User: The target is a DUF3052 domain-containing protein from Streptosporangium, possibly just one domain of it: MATKSVAQKLLIKPDTAVWSSDSSYLELIQPLPENVHQADVPDQAATALIFARNADSLRDILSAQEGRLGRPNALWVAYPKANRADINRESLATIMVEHGMRPIGQVSVDDTWSAMRFRTAD

The starting design is a 92-residue minibinder: MSRRKRLRKAFRRIRRRLKKRGISYDEAIEAAAKELRKKYKLKGNFKFMVYLMAGAAELDEEEEGFEFEYTDEQLDVMDEAIERLKEKYGLN

Structure prediction before any mutation:
């Protein structure tokens, strides 16, 4: 079986917009599909990517983007793998649940990062 | 069929049946998770797993990018959640 690219795992499609909380991290998900471009705000993107280096930065991003994270078809929060920061799989999910989100999936990005998929609560 | 796939199908069936009745799946899952936390004094890890498994049931089998493994203990909690939902909403 051919191995999926990171962009494929994140469900990024050709001819769509991607928003990222920190565009410098987009190198982690190269190559992107054809004709993918960056959106300035998450509610104009098909795929939103939050790069959560720690709990405080995640909370700041969620506050700044309140009300805009439910529009994208896919919302991912990338977080450092085990014991590299004060955020992990469990605390990430707790923070996101507190902000009205529900986890619906998880993939590995690379040796350092995992990403968890969320949707807004109904 | 594997235990994981069976549990996903059960959650998906519950979601569809609750939707037909206008009952919120998210509220039903939250209530079940809360009851399980009380009964077994579950730590955050098991609480997170109930949310993740219930959410994963929303993904089609064909949808790519789901790379999560559950322990036997987590799967036991999922079985209990399903039974509680079936009893509460008469879905037997």
């Amino acid at each position: 079986m051919a191995t999926k690219s990171v962009a494929q795992k994140l469900l990024i499609k050709p001819d769509t917009a991607v928003w990222s909380s920190d565009s410098s991290y987009l190198e982690l998900i190269q190559p992107l599909p054809e004709n993918v471009h960056q959106a300035d705000v998450p509610d104009q993107a098909a795929t939103a990517l939050i790069f959560a280096r720690n709990a405080d930065s995640l909370r700041d991003i969620l506050s700044a983007q309140e009300g805009r994270l439910g529009r994208p078809n896919a919302l991912w929060v990338a977080y450092p793998k085990a014991n590299r920061a004060d955020i992990n799989r469990e605390s990430l999910a707790t923070i996101m649940v507190e902000h009205g989100m529900r986890p619906i999936g998880q993939v590995s990005v690379d040796d350092t990062w995992s990403a968890m998929r969320f949707r807004t609560a109904d | 069929m594997s235990r994981r796939k069976r549990l996903r199908k059960a959650f998906r069936r519950i979601r569809r049946r609750l939707k037909k009745r206008g009952i919120s799946y998210d509220e039903a899952i939250e209530a079940a998770a809360k009851e399980l936390r009380k009964k077994y004094k579950l730590k955050g890890n098991f609480k997170f797993m109930v949310y993740l498994m219930a959410g994963a049931a929303e993904l089609d089998e064909e949808e790519e990018g789901f790379e999560f493994e559950y322990t036997d203990e987590q799967l036991d909690v999922m079985d209990e959640a399903i039974e509680r939902l079936k009893e509460k909403y008469g879905l037997n």

Where do they meet?

Model: The site centres on the target's strand residues Arg102 to Ser108, flanked by Lys9, Arg117, Arg119 and a helix bearing Arg89, Ala93 and Val97. The binder covers it with its second and third helices and the following loop. All structures and binding effects here are computed predictions, not measurements.

User: With that design as the baseline, what does mutating the binder's loop residue glutamate 67 to leucine do?

Model: The candidate ranks lower. Glu67 forms a salt bridge with target Lys9, touches Val107 and hydrogen-bonds to the backbones of Gln106 and Ser108. Leucine has no charge to offer, but this candidate cannot be placed reliably, so its contacts are unknown.

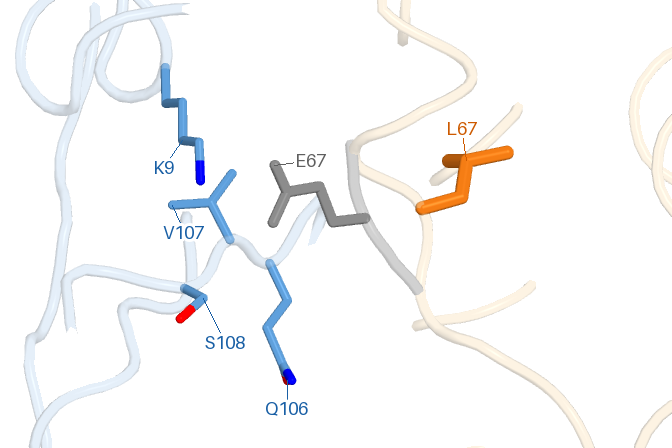
Glutamate 67 to leucine, overlaid on the earlier pose, with the old side chain gray, the new one orange and target Lys9 and Gln106 to Ser108 blue. Here and below, any dashes link polar atoms that lie close in one sampled model; only those that persist from model to model count as bonds in the text.

User: What about tyrosine 25 to histidine, in the second helix?

Model: It is predicted to be harmful. Tyr25 only grazes target Asp122, and the histidine version has no dependable pose, so the contacts leave this unexplained.

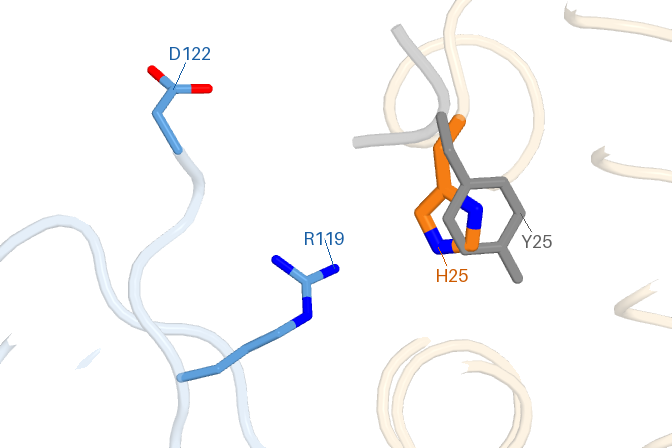
Tyrosine 25 to histidine, near target Arg119 and Asp122.

User: And glutamate 27 to asparagine, in the same helix?

Model: That scores below the baseline. Glu27 has no lasting contact with the target, and the candidate's placement is uncertain, leaving no evident cause.

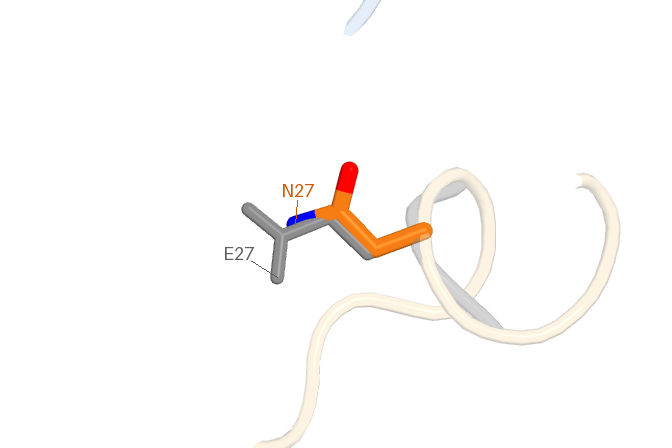
Glutamate 27 to asparagine, overlaid on the earlier pose, with no target residue near enough to draw.

User: How does its neighbour fare, aspartate 26 to tyrosine?

Model: Predicted binding is reduced. Asp26 pairs with target Arg119 and hydrogen-bonds to the backbone of Asp122, despite that residue's like charge. No trustworthy pose emerges for tyrosine, but losing the salt bridge is a plausible cost.

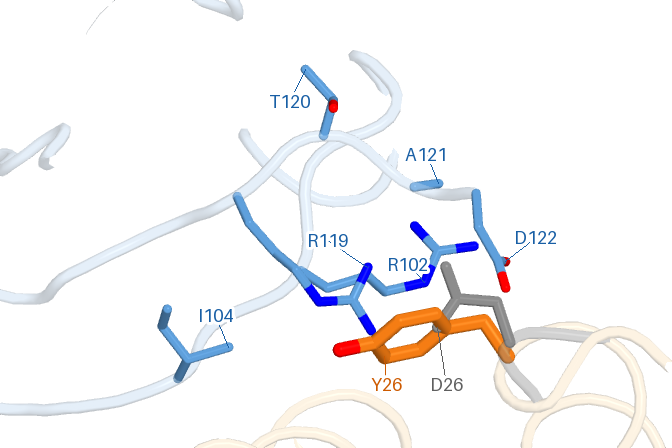
Aspartate 26 to tyrosine, overlaid on the earlier pose, near target Arg102, Arg119 and Asp122.

User: Back in the loop, what about phenylalanine 66 to asparagine?

Model: This ranks higher and becomes the baseline. Phe66 rests against target Gly105. Asn66 keeps that contact and adds a hydrogen bond to the backbone of Gln106, suggesting that an amide suits the strand's available backbone groups better than a nonpolar ring.

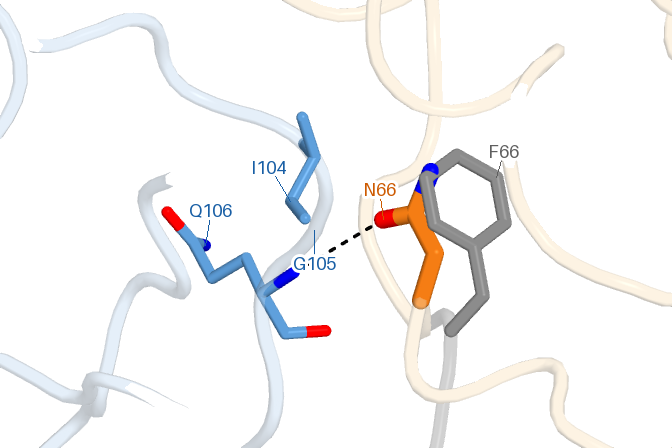
Phenylalanine 66 to asparagine, beside target Ile104, Gly105 and Gln106.

User: And glutamate 67 to threonine?

Model: The mutation is predicted to be deleterious. Threonine merely brushes target Gln106, giving up glutamate's links to Lys9, Val107 and Ser108 and its backbone pairing with Gln106. It probably lacks both the reach and the charge needed here.

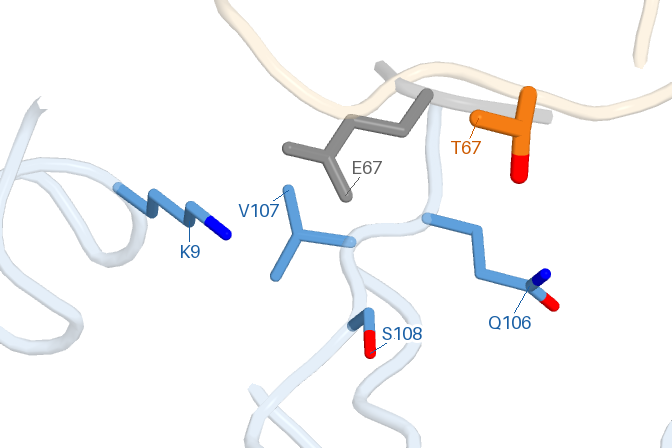
Glutamate 67 to threonine, with target Lys9 and Gln106 to Ser108.

User: In the third helix, what does phenylalanine 48 to isoleucine do?

Model: Predicted binding is about unchanged, and the baseline keeps Phe48. The ring lies against target Arg89, Ala93, Pro103 and Met116, whereas isoleucine meets Glu90 and Ala93. This patch apparently accepts either hydrophobic shape.

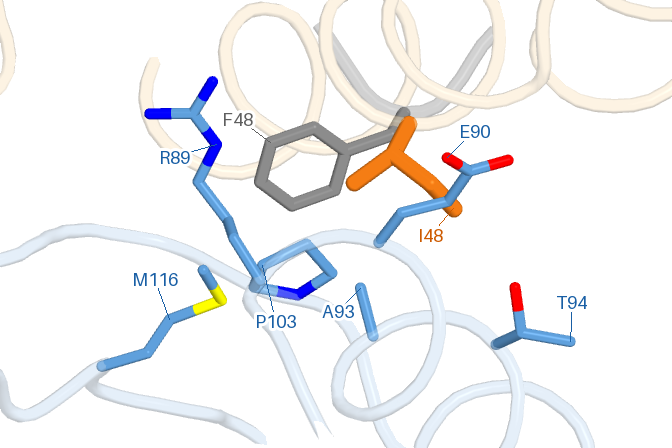
Phenylalanine 48 to isoleucine, among target Arg89, Glu90, Ala93, Pro103 and Met116.

User: One turn along, tyrosine 51 to leucine?

Model: It is predicted to be beneficial and is carried forward. Tyr51 leans on target Val97, Arg102 and Pro103, while leucine only skims Val97 and Pro103. A compact nonpolar side chain may fit more easily, though the contacts alone do not explain the gain.

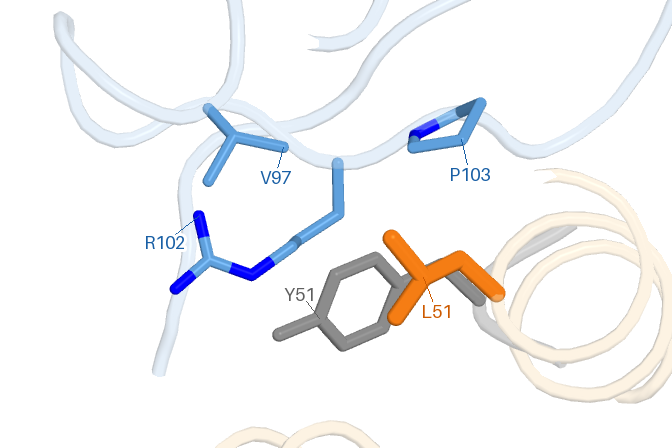
Tyrosine 51 to leucine, facing target Val97, Arg102 and Pro103.

User: Next to it, leucine 52 to serine?

Model: The candidate ranks far lower. Leu52 covers target Pro103, Ile104 and Gly105, but serine hardly reaches Pro103. The binder's Asn66 also loses its hydrogen bond to target Gln106. Leucine's hydrophobic bulk likely seats the helix against the strand.

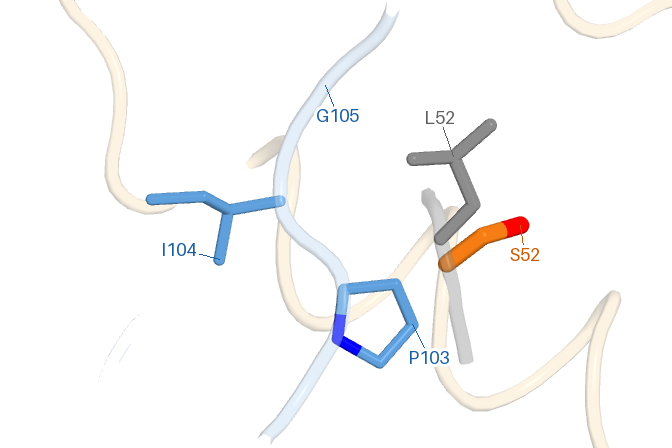
Leucine 52 to serine, over target Pro103, Ile104 and Gly105.

User: What happens with glycine 65 to asparagine, in the loop?

Model: Predicted binding is improved, making this the baseline. Gly65 makes only glancing contacts. Asn65 hydrogen-bonds to the backbone of target Lys9, pairs backbone to backbone with Gln106 and sits against Val107.

Elsewhere, binder Asn45 and Leu59 gain contact with target Glu90 and Ile104, respectively. Binder Phe48 leaves target Pro103, and binder Asn66 releases Gly105 and Gln106, so position 65 seems to take over holding the strand from its neighbour.

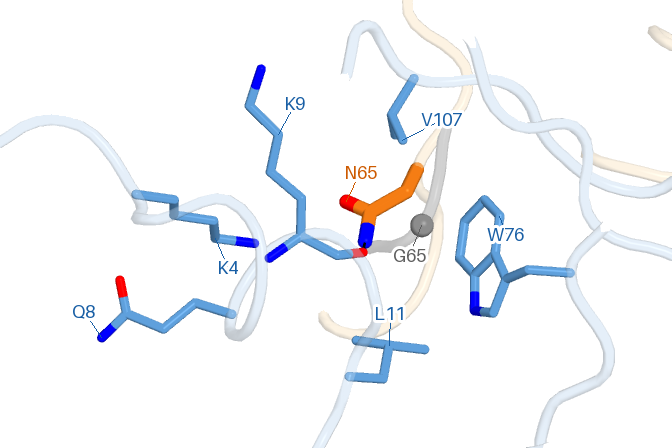
Glycine 65 to asparagine, near target Lys9, Leu11, Trp76 and Val107.

User: And lysine 47 to isoleucine, in the third helix?

Model: It is predicted to be very harmful. Neither residue steadily touches the target, yet the pose shifts. Binder Phe46, Phe48 and Met49 now meet target Glu90, Arg102 and Ala93, respectively. Binder Glu30 loses its salt bridge to Arg102, while binder Asn45 and Phe48 part from Glu90 and Arg89. The damage appears indirect, arising from how the helix sits.

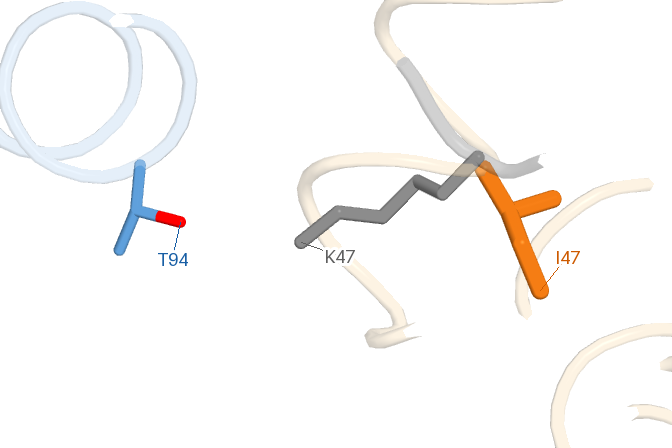
Lysine 47 to isoleucine, near target Thr94.

User: How about the loop mutation glutamate 63 to valine?

Model: It scores far below the baseline. Glu63, salt-bridged to target Arg117 in the starting design, now only brushes Leu11 and Arg117. Valine keeps a faint touch on Leu11, and binder Phe48 regains target Pro103. Removing an acid near Arg117 may matter, but such small contact changes hardly account for so large a drop.

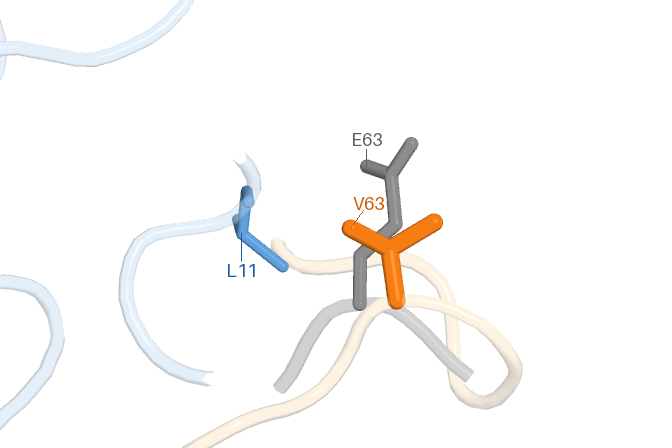
Glutamate 63 to valine, beside target Leu11.

User: What about glutamate 58 to aspartate, in the third helix?

Model: That ranks lower. Both acids form a salt bridge with target Arg119, but only glutamate also packs against it. Binder Asn65 gains contact with target Lys9, which apparently does not make up for the shorter side chain.

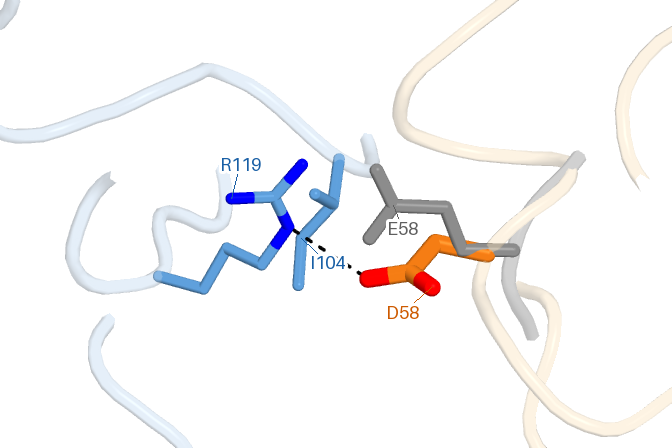
Glutamate 58 to aspartate, with target Ile104 and Arg119.

User: And glutamate 62 to phenylalanine, in the loop?

Model: Predicted binding is greatly reduced. Glu62 has no stable partner, whereas the ring nestles among target Leu11, Trp76, Gly105, Val107 and Arg117. However, binder Asn65 moves toward target Lys4, Gln8 and Lys9, abandoning Gln106 and Val107, and binder Glu67 stops packing against Lys9. The ring may win its contacts by displacing the loop from more valuable ones.

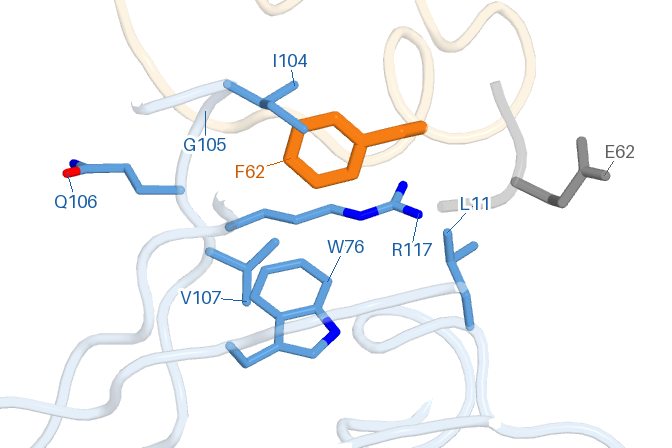
Glutamate 62 to phenylalanine, with the old binder overlaid on the new pose, among target Leu11, Trp76, Val107 and Arg117.

User: What does glutamate 67 to lysine do?

Model: It is predicted to be deleterious. Lysine retains the backbone pairing with target Gln106 and the Val107 contact, but loses the Lys9 salt bridge and Ser108 hydrogen bond. Binder Asn65 also trades target Lys9 and Val107 for Trp76. This suggests that the carboxylate matters, beyond side-chain length.

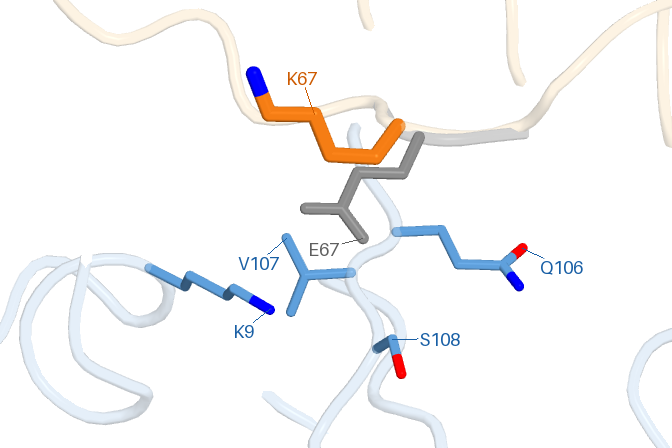
Glutamate 67 to lysine, beside target Lys9 and Gln106 to Ser108.

User: And asparagine 65 to phenylalanine?

Model: The candidate scores below the baseline. Phe65 preserves the backbone pairing with target Gln106 and lies against Lys4 and Lys9, but the hydrogen bond to Lys9's backbone and the Val107 contact disappear. The amide seems to supply an anchor that neither glycine nor a ring provides.

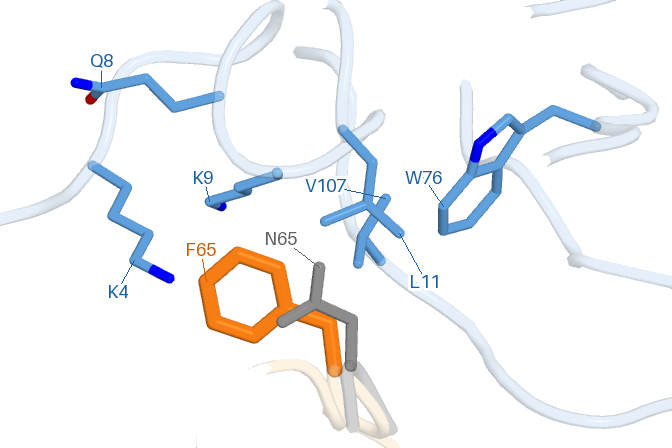
Asparagine 65 to phenylalanine, near target Lys4, Lys9 and Val107.

User: How does leucine 51 to arginine fare?

Model: It ranks lower. In this baseline Leu51 rests on target Pro103, while arginine only grazes Val97 and Pro103. A long, charged side chain is probably a poor match for that nonpolar patch, particularly with target Arg102 nearby.

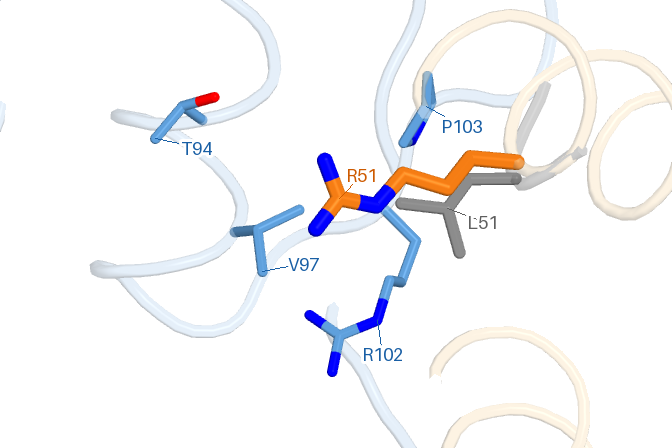
Leucine 51 to arginine, facing target Val97, Arg102 and Pro103.

User: What about glutamate 67 to methionine?

Model: Predicted binding is sharply reduced. Methionine touches target Gly105 in place of all glutamate's partners. Binder Asn65 loses target Lys9 and Val107, and binder Asn45 loses Glu90, although binder Glu63 recovers its salt bridge with Arg117. Without the acid at 67, the loop appears to settle differently.

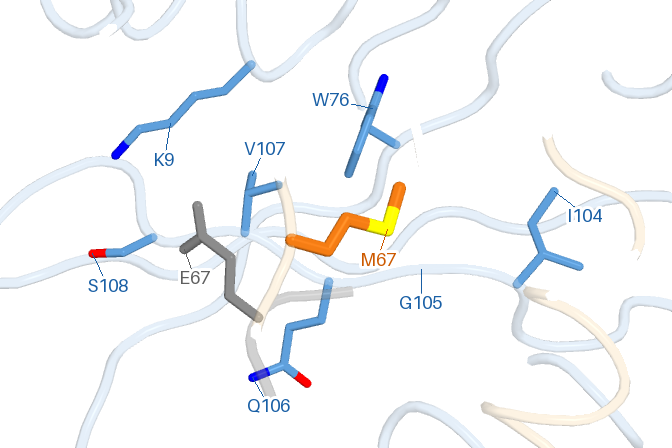
Glutamate 67 to methionine, with target Lys9, Trp76 and Ile104 to Ser108.

User: Which design is best overall?

Model: It combines phenylalanine 66 to asparagine, tyrosine 51 to leucine and glycine 65 to asparagine. It ranks far above the start, with a confidently predicted interface. Its sequence is: MSRRKRLRKAFRRIRRRLKKRGISYDEAIEAAAKELRKKYKLKGNFKFMVLLMAGAAELDEEEENNEFEYTDEQLDVMDEAIERLKEKYGLN

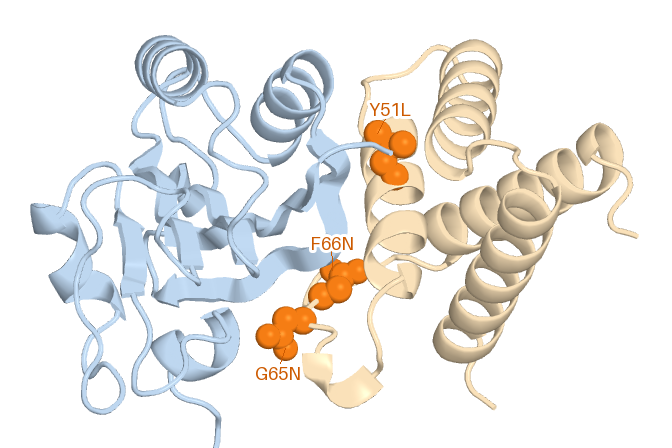
The whole final complex, with the target pale blue, the binder pale orange and side chains that differ from the start as orange spheres.

User: So what does this target want from a binder?

Model: The predictions favor acids facing the target's basic residues: binder Glu67 at Lys9, Asp26 and the longer Glu58 at Arg119, and Glu30, itself untested, at Arg102. On the binder's third helix they favor hydrophobic side chains, with Leu52 over target Pro103 to Gly105, a compact leucine at 51, and either phenylalanine or isoleucine at 48. In the loop they favor hydrogen bonds to the target's backbone from Asn65 and Glu67. Binder Asn66 helps when introduced, though its contacts do not persist.

They disfavor replacing Glu67, making position 52 small and polar, and putting arginine at 51 or phenylalanine at 65. Binder residues with little direct contact also deserve caution: the mutations at 25 and 27 rank lower, and hydrophobic replacements for Lys47, Glu62 and Glu63 rank far lower, even when they add contacts.